# Substitutions in a minibinder against a Bacillaceae transmembrane secretion effector

The target was a transmembrane secretion effector from Bacillaceae.

Target sequence: MQKKIHIFIEYKIAAGKEQRYRQLMEETAQALDALGASSFQWLEAVDQDRLYVEMFELESLSVYHTVKEARRSKNHPVFGKLDECLEGGLDHLHCWGFVSKNDELEEKLGGT

Starting binder sequence: DDDDDADEAAGRFRRLMFFVLYLLRESGFRELVERNYDALSEMVDRAARENIGDEEEFEEAFERLRDRILEYLAENA

Predicted starting complex, target first:
Amino acid sequence: MQKKIHIFIEYKIAAGKEQRYRQLMEETAQALDALGASSFQWLEAVDQDRLYVEMFELESLSVYHTVKEARRSKNHPVFGKLDECLEGGLDHLHCWGFVSKNDELEEKLGGT
Amino acid sequence: DDDDDADEAAGRFRRLMFFVLYLLRESGFRELVERNYDALSEMVDRAARENIGDEEEFEEAFERLRDRILEYLAENA
Repeated sequence: MQKKIHIFIEYKIAAGKEQRYRQLMEETAQALDALGASSFQWLEAVDQDRLYVEMFELESLSVYHTVKEARRSKNHPVFGKLDECLEGGLDHLHCWGFVSKNDELEEKLGGT
Repeated sequence: DDDDDADEAAGRFRRLMFFVLYLLRESGFRELVERNYDALSEMVDRAARENIGDEEEFEEAFERLRDRILEYLAENA
């Protein structure tokens, strides 16, 4: 059984592009859902202007690699549209994936 | 500016570490993380103030801190 991958994406939106960005995010979230993303959260930073975060879960490393590449591709028919809205373009979209370390922590706690 | 780049990297490091703490809190370790939150926050803040210049150094510092946090939580359970 493959482990879930927890995704953290962050980027800044260029000044004046916020309305367009919000319009694009409905289809962006739908495209992520179609790729198997679950538990999607869309967040705006409290203390940093125009900084946004996306969090969601993917079912496998294979899907994670596919999504990571697609999210940074200017040629993707949905995700590529964000290139015009991001400060520094899609090259400045930061994406990390994490597997849970809970089993390791549980063993440390249980091995007392 | 170089200072602005370092501040952005430090901010990103902090946000990513707090995301890791969030994952622990939501996956069954809420009380353990919350009881130790002040100490964990200080560890994260101290690590973020170190100049993390490139992506490789960022990733190494991140993994080192994640491992230290796991050890700290196990020691203070």

Every gain, loss and tie described here, like every structure, was computed rather than measured.

## E71D

E71, on the binder's third helix, only grazed target K108. With aspartate there, the candidate was superior to the starting binder by the score and became the working design. D71 formed a salt bridge with K108, binder E63 gained one with target K101, and binder L70 settled against target E104 and K108. The shorter acid probably let this helix sit more snugly along the target's lysines.

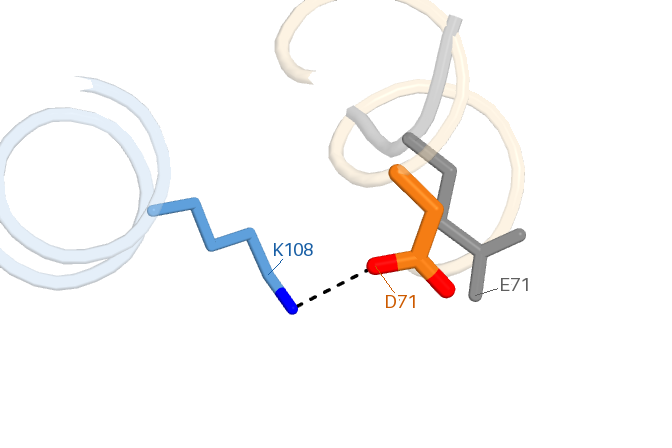
E71D beside target K108, with the old side chain in gray, the new one in orange and target residues in blue. Here and below, any dashes link polar atoms that lie close in one sampled model; the text goes by what most predictions agree on, which may be fewer bonds.

## F62M

Binder F62, also on the third helix, rested against target F98. Methionine proved superior by the score and was carried forward. M62 kept that contact and reached target W96 as well, suggesting that a flexible side chain could fit against both aromatic rings more easily than a rigid one.

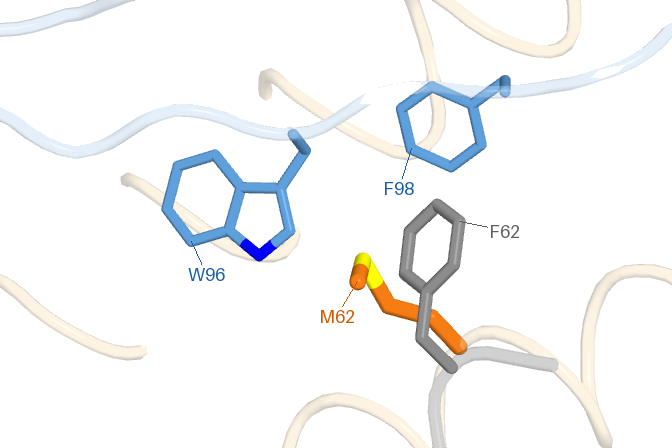
F62M with target W96 and F98.

## R12L/S27D

On the binder's first helix, R12 lay against target H94 and formed a salt bridge with target E10, while S27 hydrogen-bonded to target N102. The double substitution was far inferior by the score and was discarded. No reliable pose emerged. Leucine could not have kept the salt bridge, and aspartate may have been unwelcome beside N102, but their effects could not be separated.

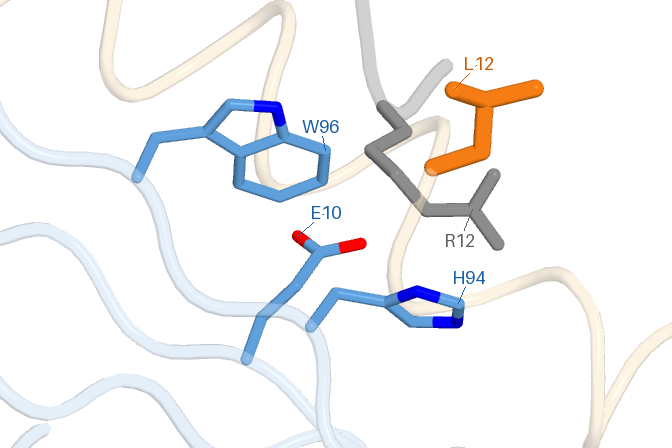
R12L, overlaid on the earlier design's pose, with target E10, H94 and W96.

## S27G

This candidate removed the side chain of binder S27, whose hydrogen bonds to target N102 included one through the backbone. By the score it was about level with the working design, which kept serine. G27 retained the backbone bond. Elsewhere, binder Y22 gained contact with target M55, while binder R12 and E63 lost their salt bridges and binder R66 lost its hydrogen bond to target V99. The contacts did not explain why those losses cost so little.

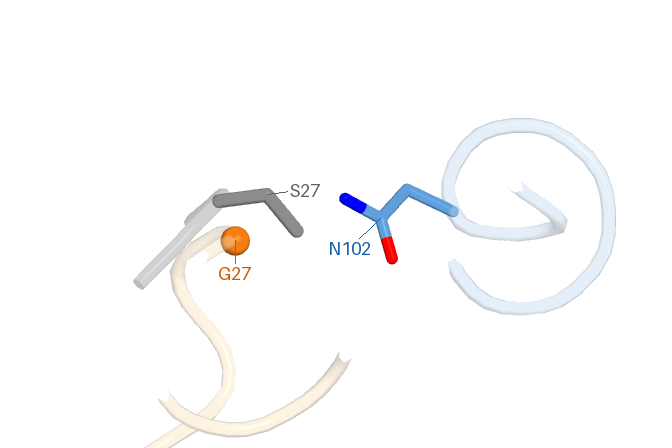
S27G with target N102.

## L16V

L16, on the binder's first helix, sat against the target's aromatic cluster of F8, W96 and F98. The valine candidate came out superior by the score and became the working design. V16 touched the same rings, so the gain was not a matter of new partners. A more compact hydrophobic side chain may simply have fitted the space better.

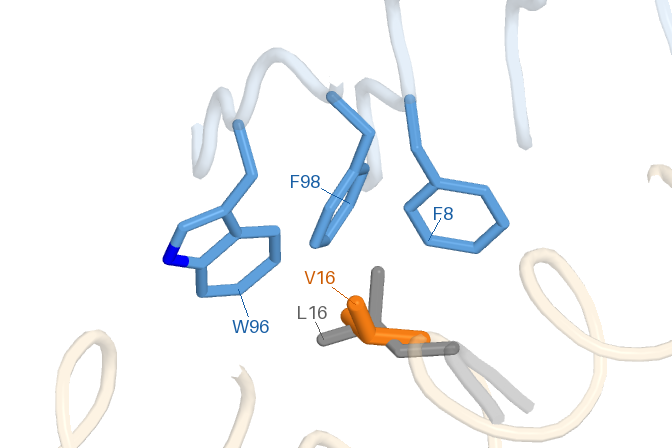
L16V with target F8, W96 and F98.

## F19L/D67R

Binder F19, on the first helix, spread across target H6, I7, F8, M55 and F98. Binder D67, on the third, paired with target K101 but also lay near the like-charged target E104. Substituting both gave a candidate far inferior by the score, and it was dropped. It could not be placed on the target with confidence. Leucine may have covered too little of the hydrophobic patch, or arginine may have repelled K101, or both.

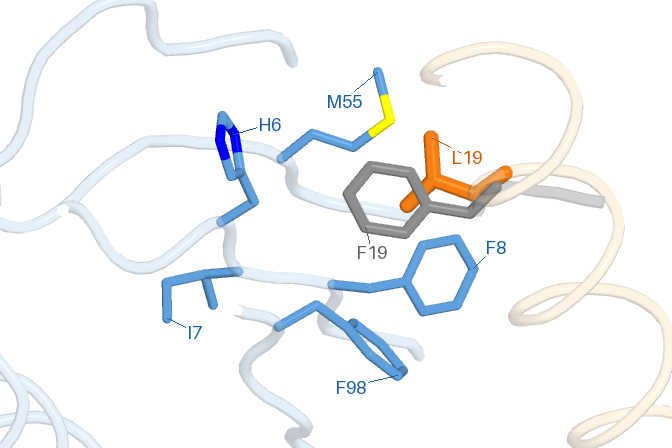
F19L, overlaid on the earlier design's pose, with target H6, I7, F8, M55 and F98.

## V16I/E55I

Isoleucine replaced both binder V16, against target F8, W96 and F98, and binder E55, which made a salt bridge from the third helix to target K68. The result was inferior by the score, and neither substitution was kept. I16 met the same aromatic rings, while I55 gave up the salt bridge and leaned on W96. The lost charge pair and renewed bulk at position 16 were both plausible causes.

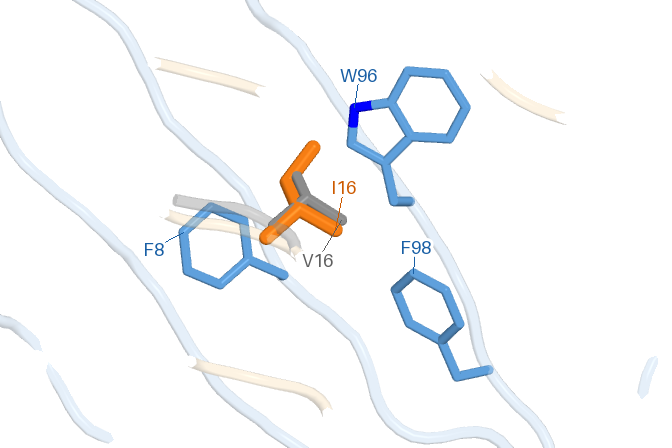
V16I with target F8, W96 and F98.

## E63R/R66M

On the binder's third helix, E63 formed a salt bridge with target K101, and R66 lay along target F98 and K101 while hydrogen-bonding to the backbone of target V99. By the score, this candidate was far inferior, so the working design stood. R63 found no steady partner, M66 merely brushed K101, and binder D67 lost its bridge to that lysine too. The pair appeared to dismantle the polar network around K101, though neither substitution was tested alone.

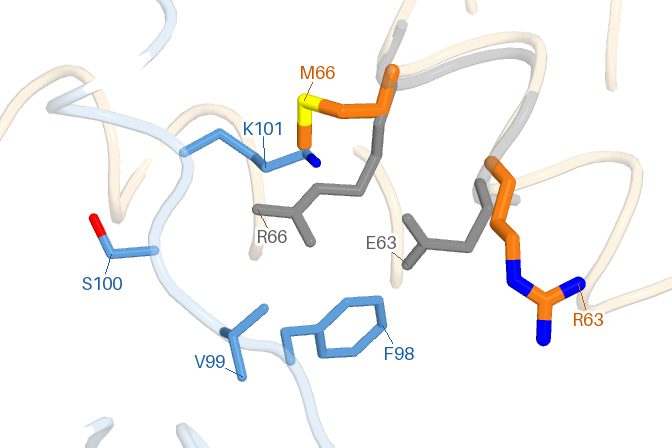
R66M and E63R with target F98, V99, S100 and K101.

## S27Q/L70E

Binder S27 hydrogen-bonded to target N102, and binder L70, on the third helix, nestled among target K101, E104, L105 and K108. The candidate was far inferior by the score and was set aside. Its pose shifted. Q27 hydrogen-bonded to target H6 and S100, with a backbone bond to N102, and E70 paired with K108 but came close to the negative E104. Binder E63 also lost its salt bridge. The new polar contacts apparently could not make up for the leucine's packing and the original alignment.

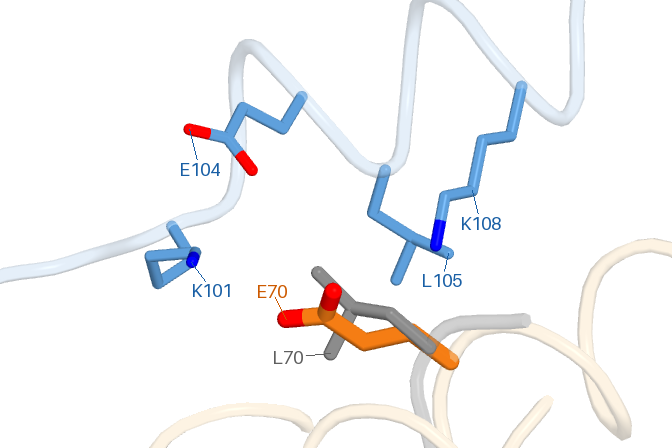
L70E with target K101, E104, L105 and K108.

## Y22M/V44I

Y22, on the binder's first helix, hydrogen-bonded to target Q41, whereas V44, on its second helix, had no steady contact with the target. Together the substitutions were superior by the score, and both entered the working design. M22 only grazed target M55, and I44 still had no target partner. The bond to Q41 was evidently dispensable, but the contacts did not account for the gain. Better packing within the binder was one possibility.

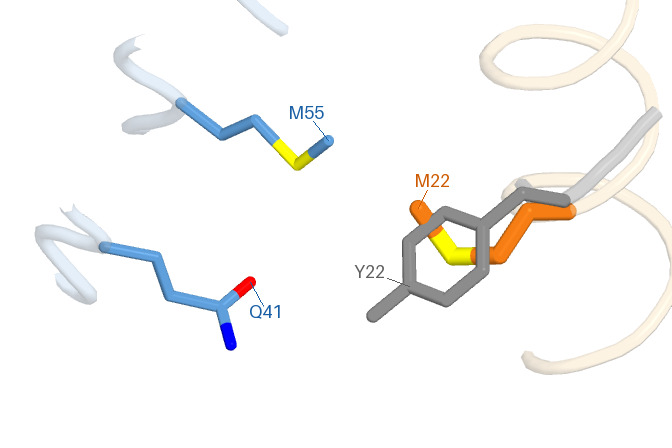
Y22M with target Q41 and M55.

## D71E

Binder D71, paired with target K108, was returned to its original glutamate. The score left the two designs essentially tied, and aspartate stayed. This time E71 also formed the salt bridge. That suggested the pairing mattered more than the length of the acid, and that either could supply it in this background.

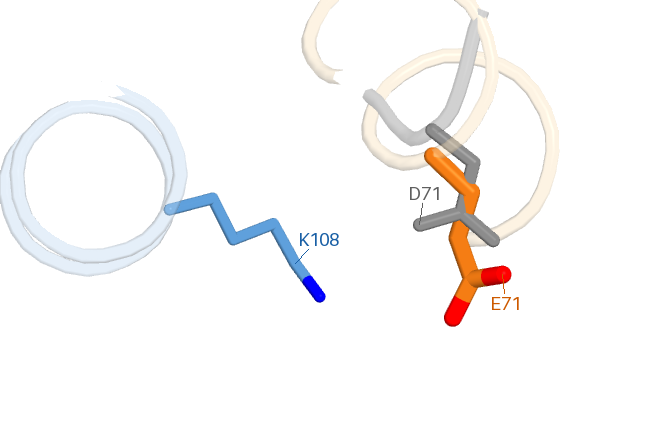
D71E with target K108.

## N51V

Binder N51 sat in the loop between the second and third helices, without lasting contact with the target. Valine there was far inferior by the score and was rejected. The prediction gave no trustworthy pose, and no direct contact explained the drop. Asparagine can adopt turn conformations that β-branched valine disfavors, so the substitution may have disturbed the arrangement of the helices.

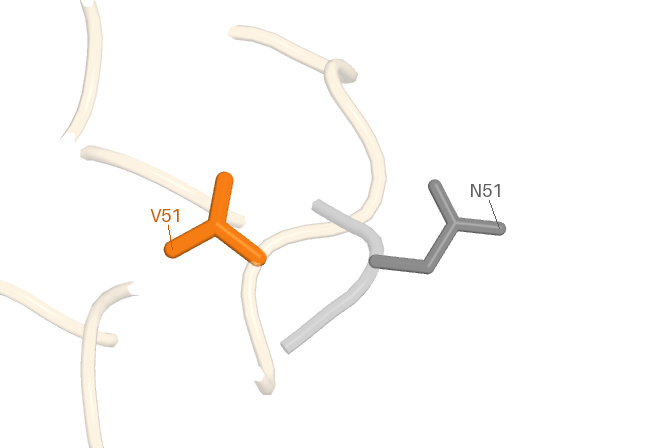
N51V, overlaid on the earlier design's pose, with no target residue near enough to be drawn.

## S27G in the updated working design

Glycine again replaced binder S27, still hydrogen-bonded to target N102, in a design that had since acquired L16V, Y22M and V44I. Here it was far inferior by the score, and serine was retained. The candidate had no dependable pose. The contacts offered no reason for the contrast with the earlier tie, although this background may have relied more on the serine's hydrogen bond or been less tolerant of glycine's flexibility.

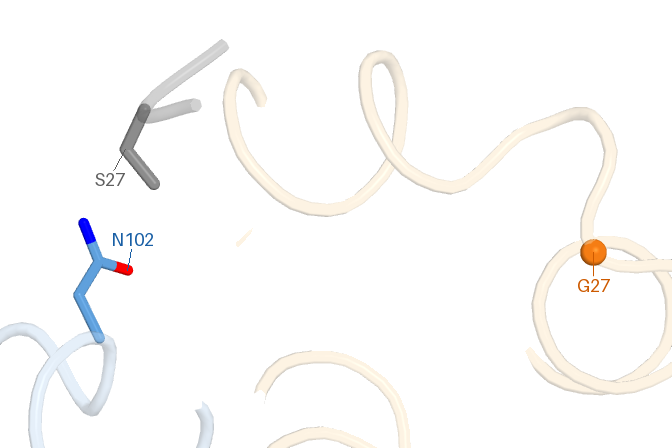
S27G, overlaid on the earlier design's pose, with target N102.

## D4E

Binder D4 lay in the acidic stretch that began the first helix and had no steady target partner. Glutamate was roughly equivalent by the score and was not adopted. E4 found no partner either, and keeping the same charge away from the interface presumably changed little.

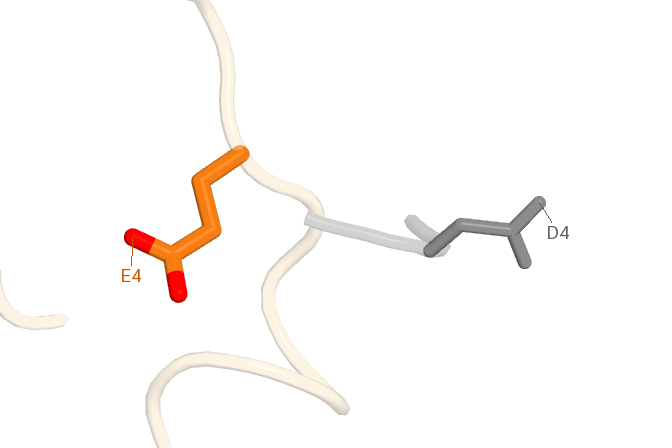
D4E, with the old binder overlaid on the new pose and no target residue near enough to be drawn.

## V20I

V20, on the binder's first helix, touched target F98. By the score, isoleucine was about on a par with valine, which remained in place. I20 also touched F98, while binder R66 lost its contact with that ring. The site seemed to accept an extra methylene without benefiting from it.

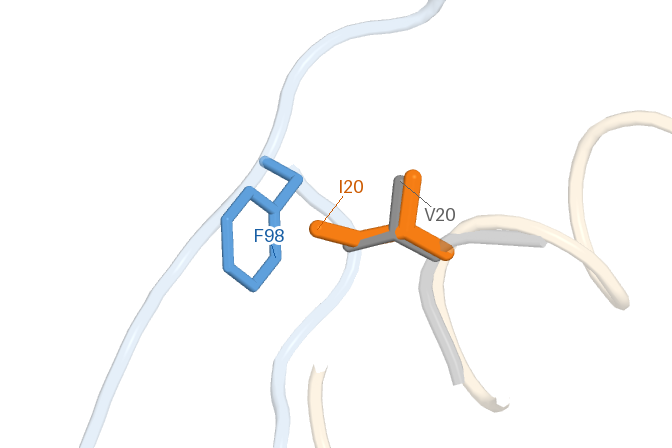
V20I with target F98.

## V20W

The same binder valine beside target F98 was next replaced by tryptophan. This candidate was far inferior by the score and went no further. W20 still reached F98, but the binder's third helix suffered: M62 left F98, E59 left target W96, and E63 lost its salt bridge with target K101. The large indole probably crowded that helix away from its partners.

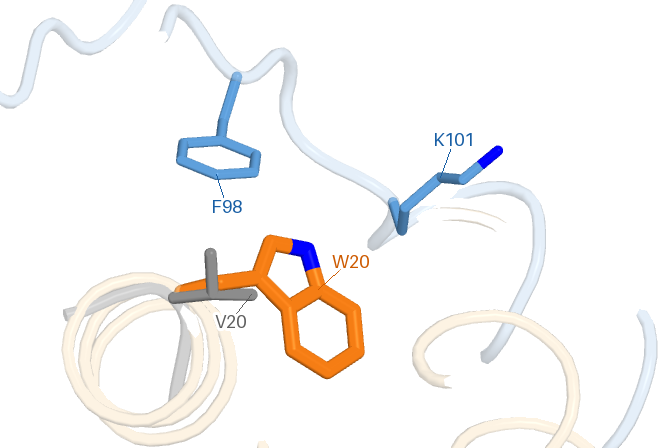
V20W with target F98 and K101.

## R66M/L73H

Binder R66 lay against target F98 and K101 and hydrogen-bonded to the backbone of target V99, while binder L73, farther along the third helix, touched target L105. The score placed this pair far below the working design, which was unchanged. No convincing pose was found. Methionine could not have donated arginine's hydrogen bond, and histidine was probably too polar a partner for L105. R66M had now appeared in two far inferior candidates, but never alone, so its share remained uncertain.

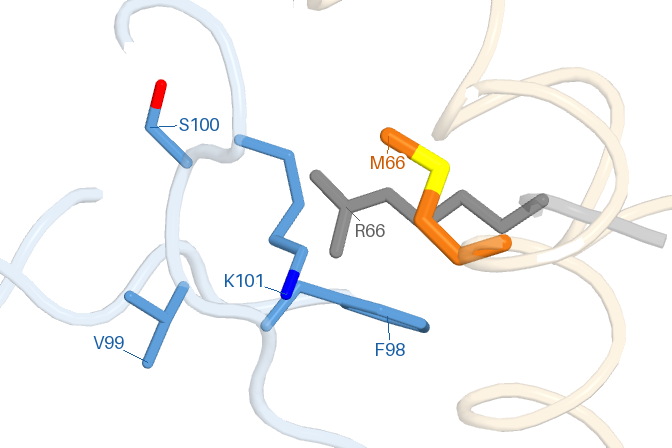
R66M, overlaid on the earlier design's pose, with target F98, V99, S100 and K101.

## The final design and what the predictions favored

The best design carried L16V/Y22M/V44I/F62M/E71D. It was far superior to the starting binder by the score, and its interface was predicted with confidence.

Final binder sequence: DDDDDADEAAGRFRRVMFFVLMLLRESGFRELVERNYDALSEMIDRAARENIGDEEEFEEAMERLRDRILDYLAENA

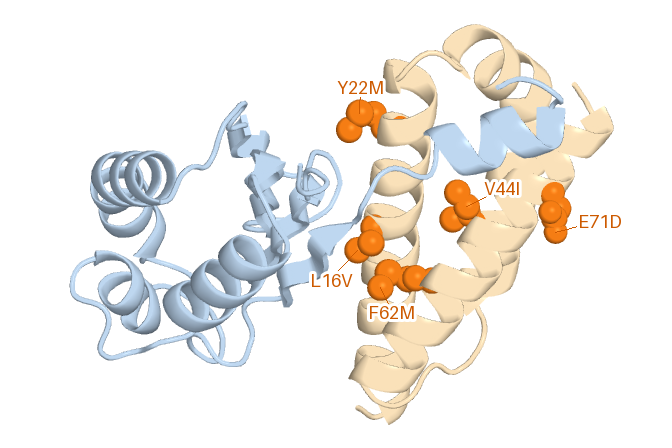
The final complex, with the target in pale blue, the binder in pale orange and side chains that differ from the start as orange spheres.

Against the target's aromatic strand surface of F8, W96 and F98, the predictions favored hydrophobic side chains of suitable size: compact valine at binder position 16, valine or isoleucine at 20, and flexible methionine at 62. Binder F19 covered the adjoining patch, and its only replacement, part of a double substitution, fared badly.

Along the target's neighboring loop and helix, they favored acids at binder positions 63 and 67 facing target K101, and at 71 facing target K108. Binder L70 and L73 supplied nonpolar packing on target L105. Polar anchors ran from binder R12, S27 and R66 to target E10, N102 and the V99 backbone, respectively, and from binder E55 to target K68. Much of this rested on paired substitutions, and other interface residues of the binder, including R15, F29 and F58, were never varied.

The predictions argued against great bulk at binder position 20, valine in place of loop residue N51 and, in the final background, glycine at 27. More tentatively, they disfavored burying an acid at 70, removing the arginines at 12 and 66, and pointing positive charge at target K101.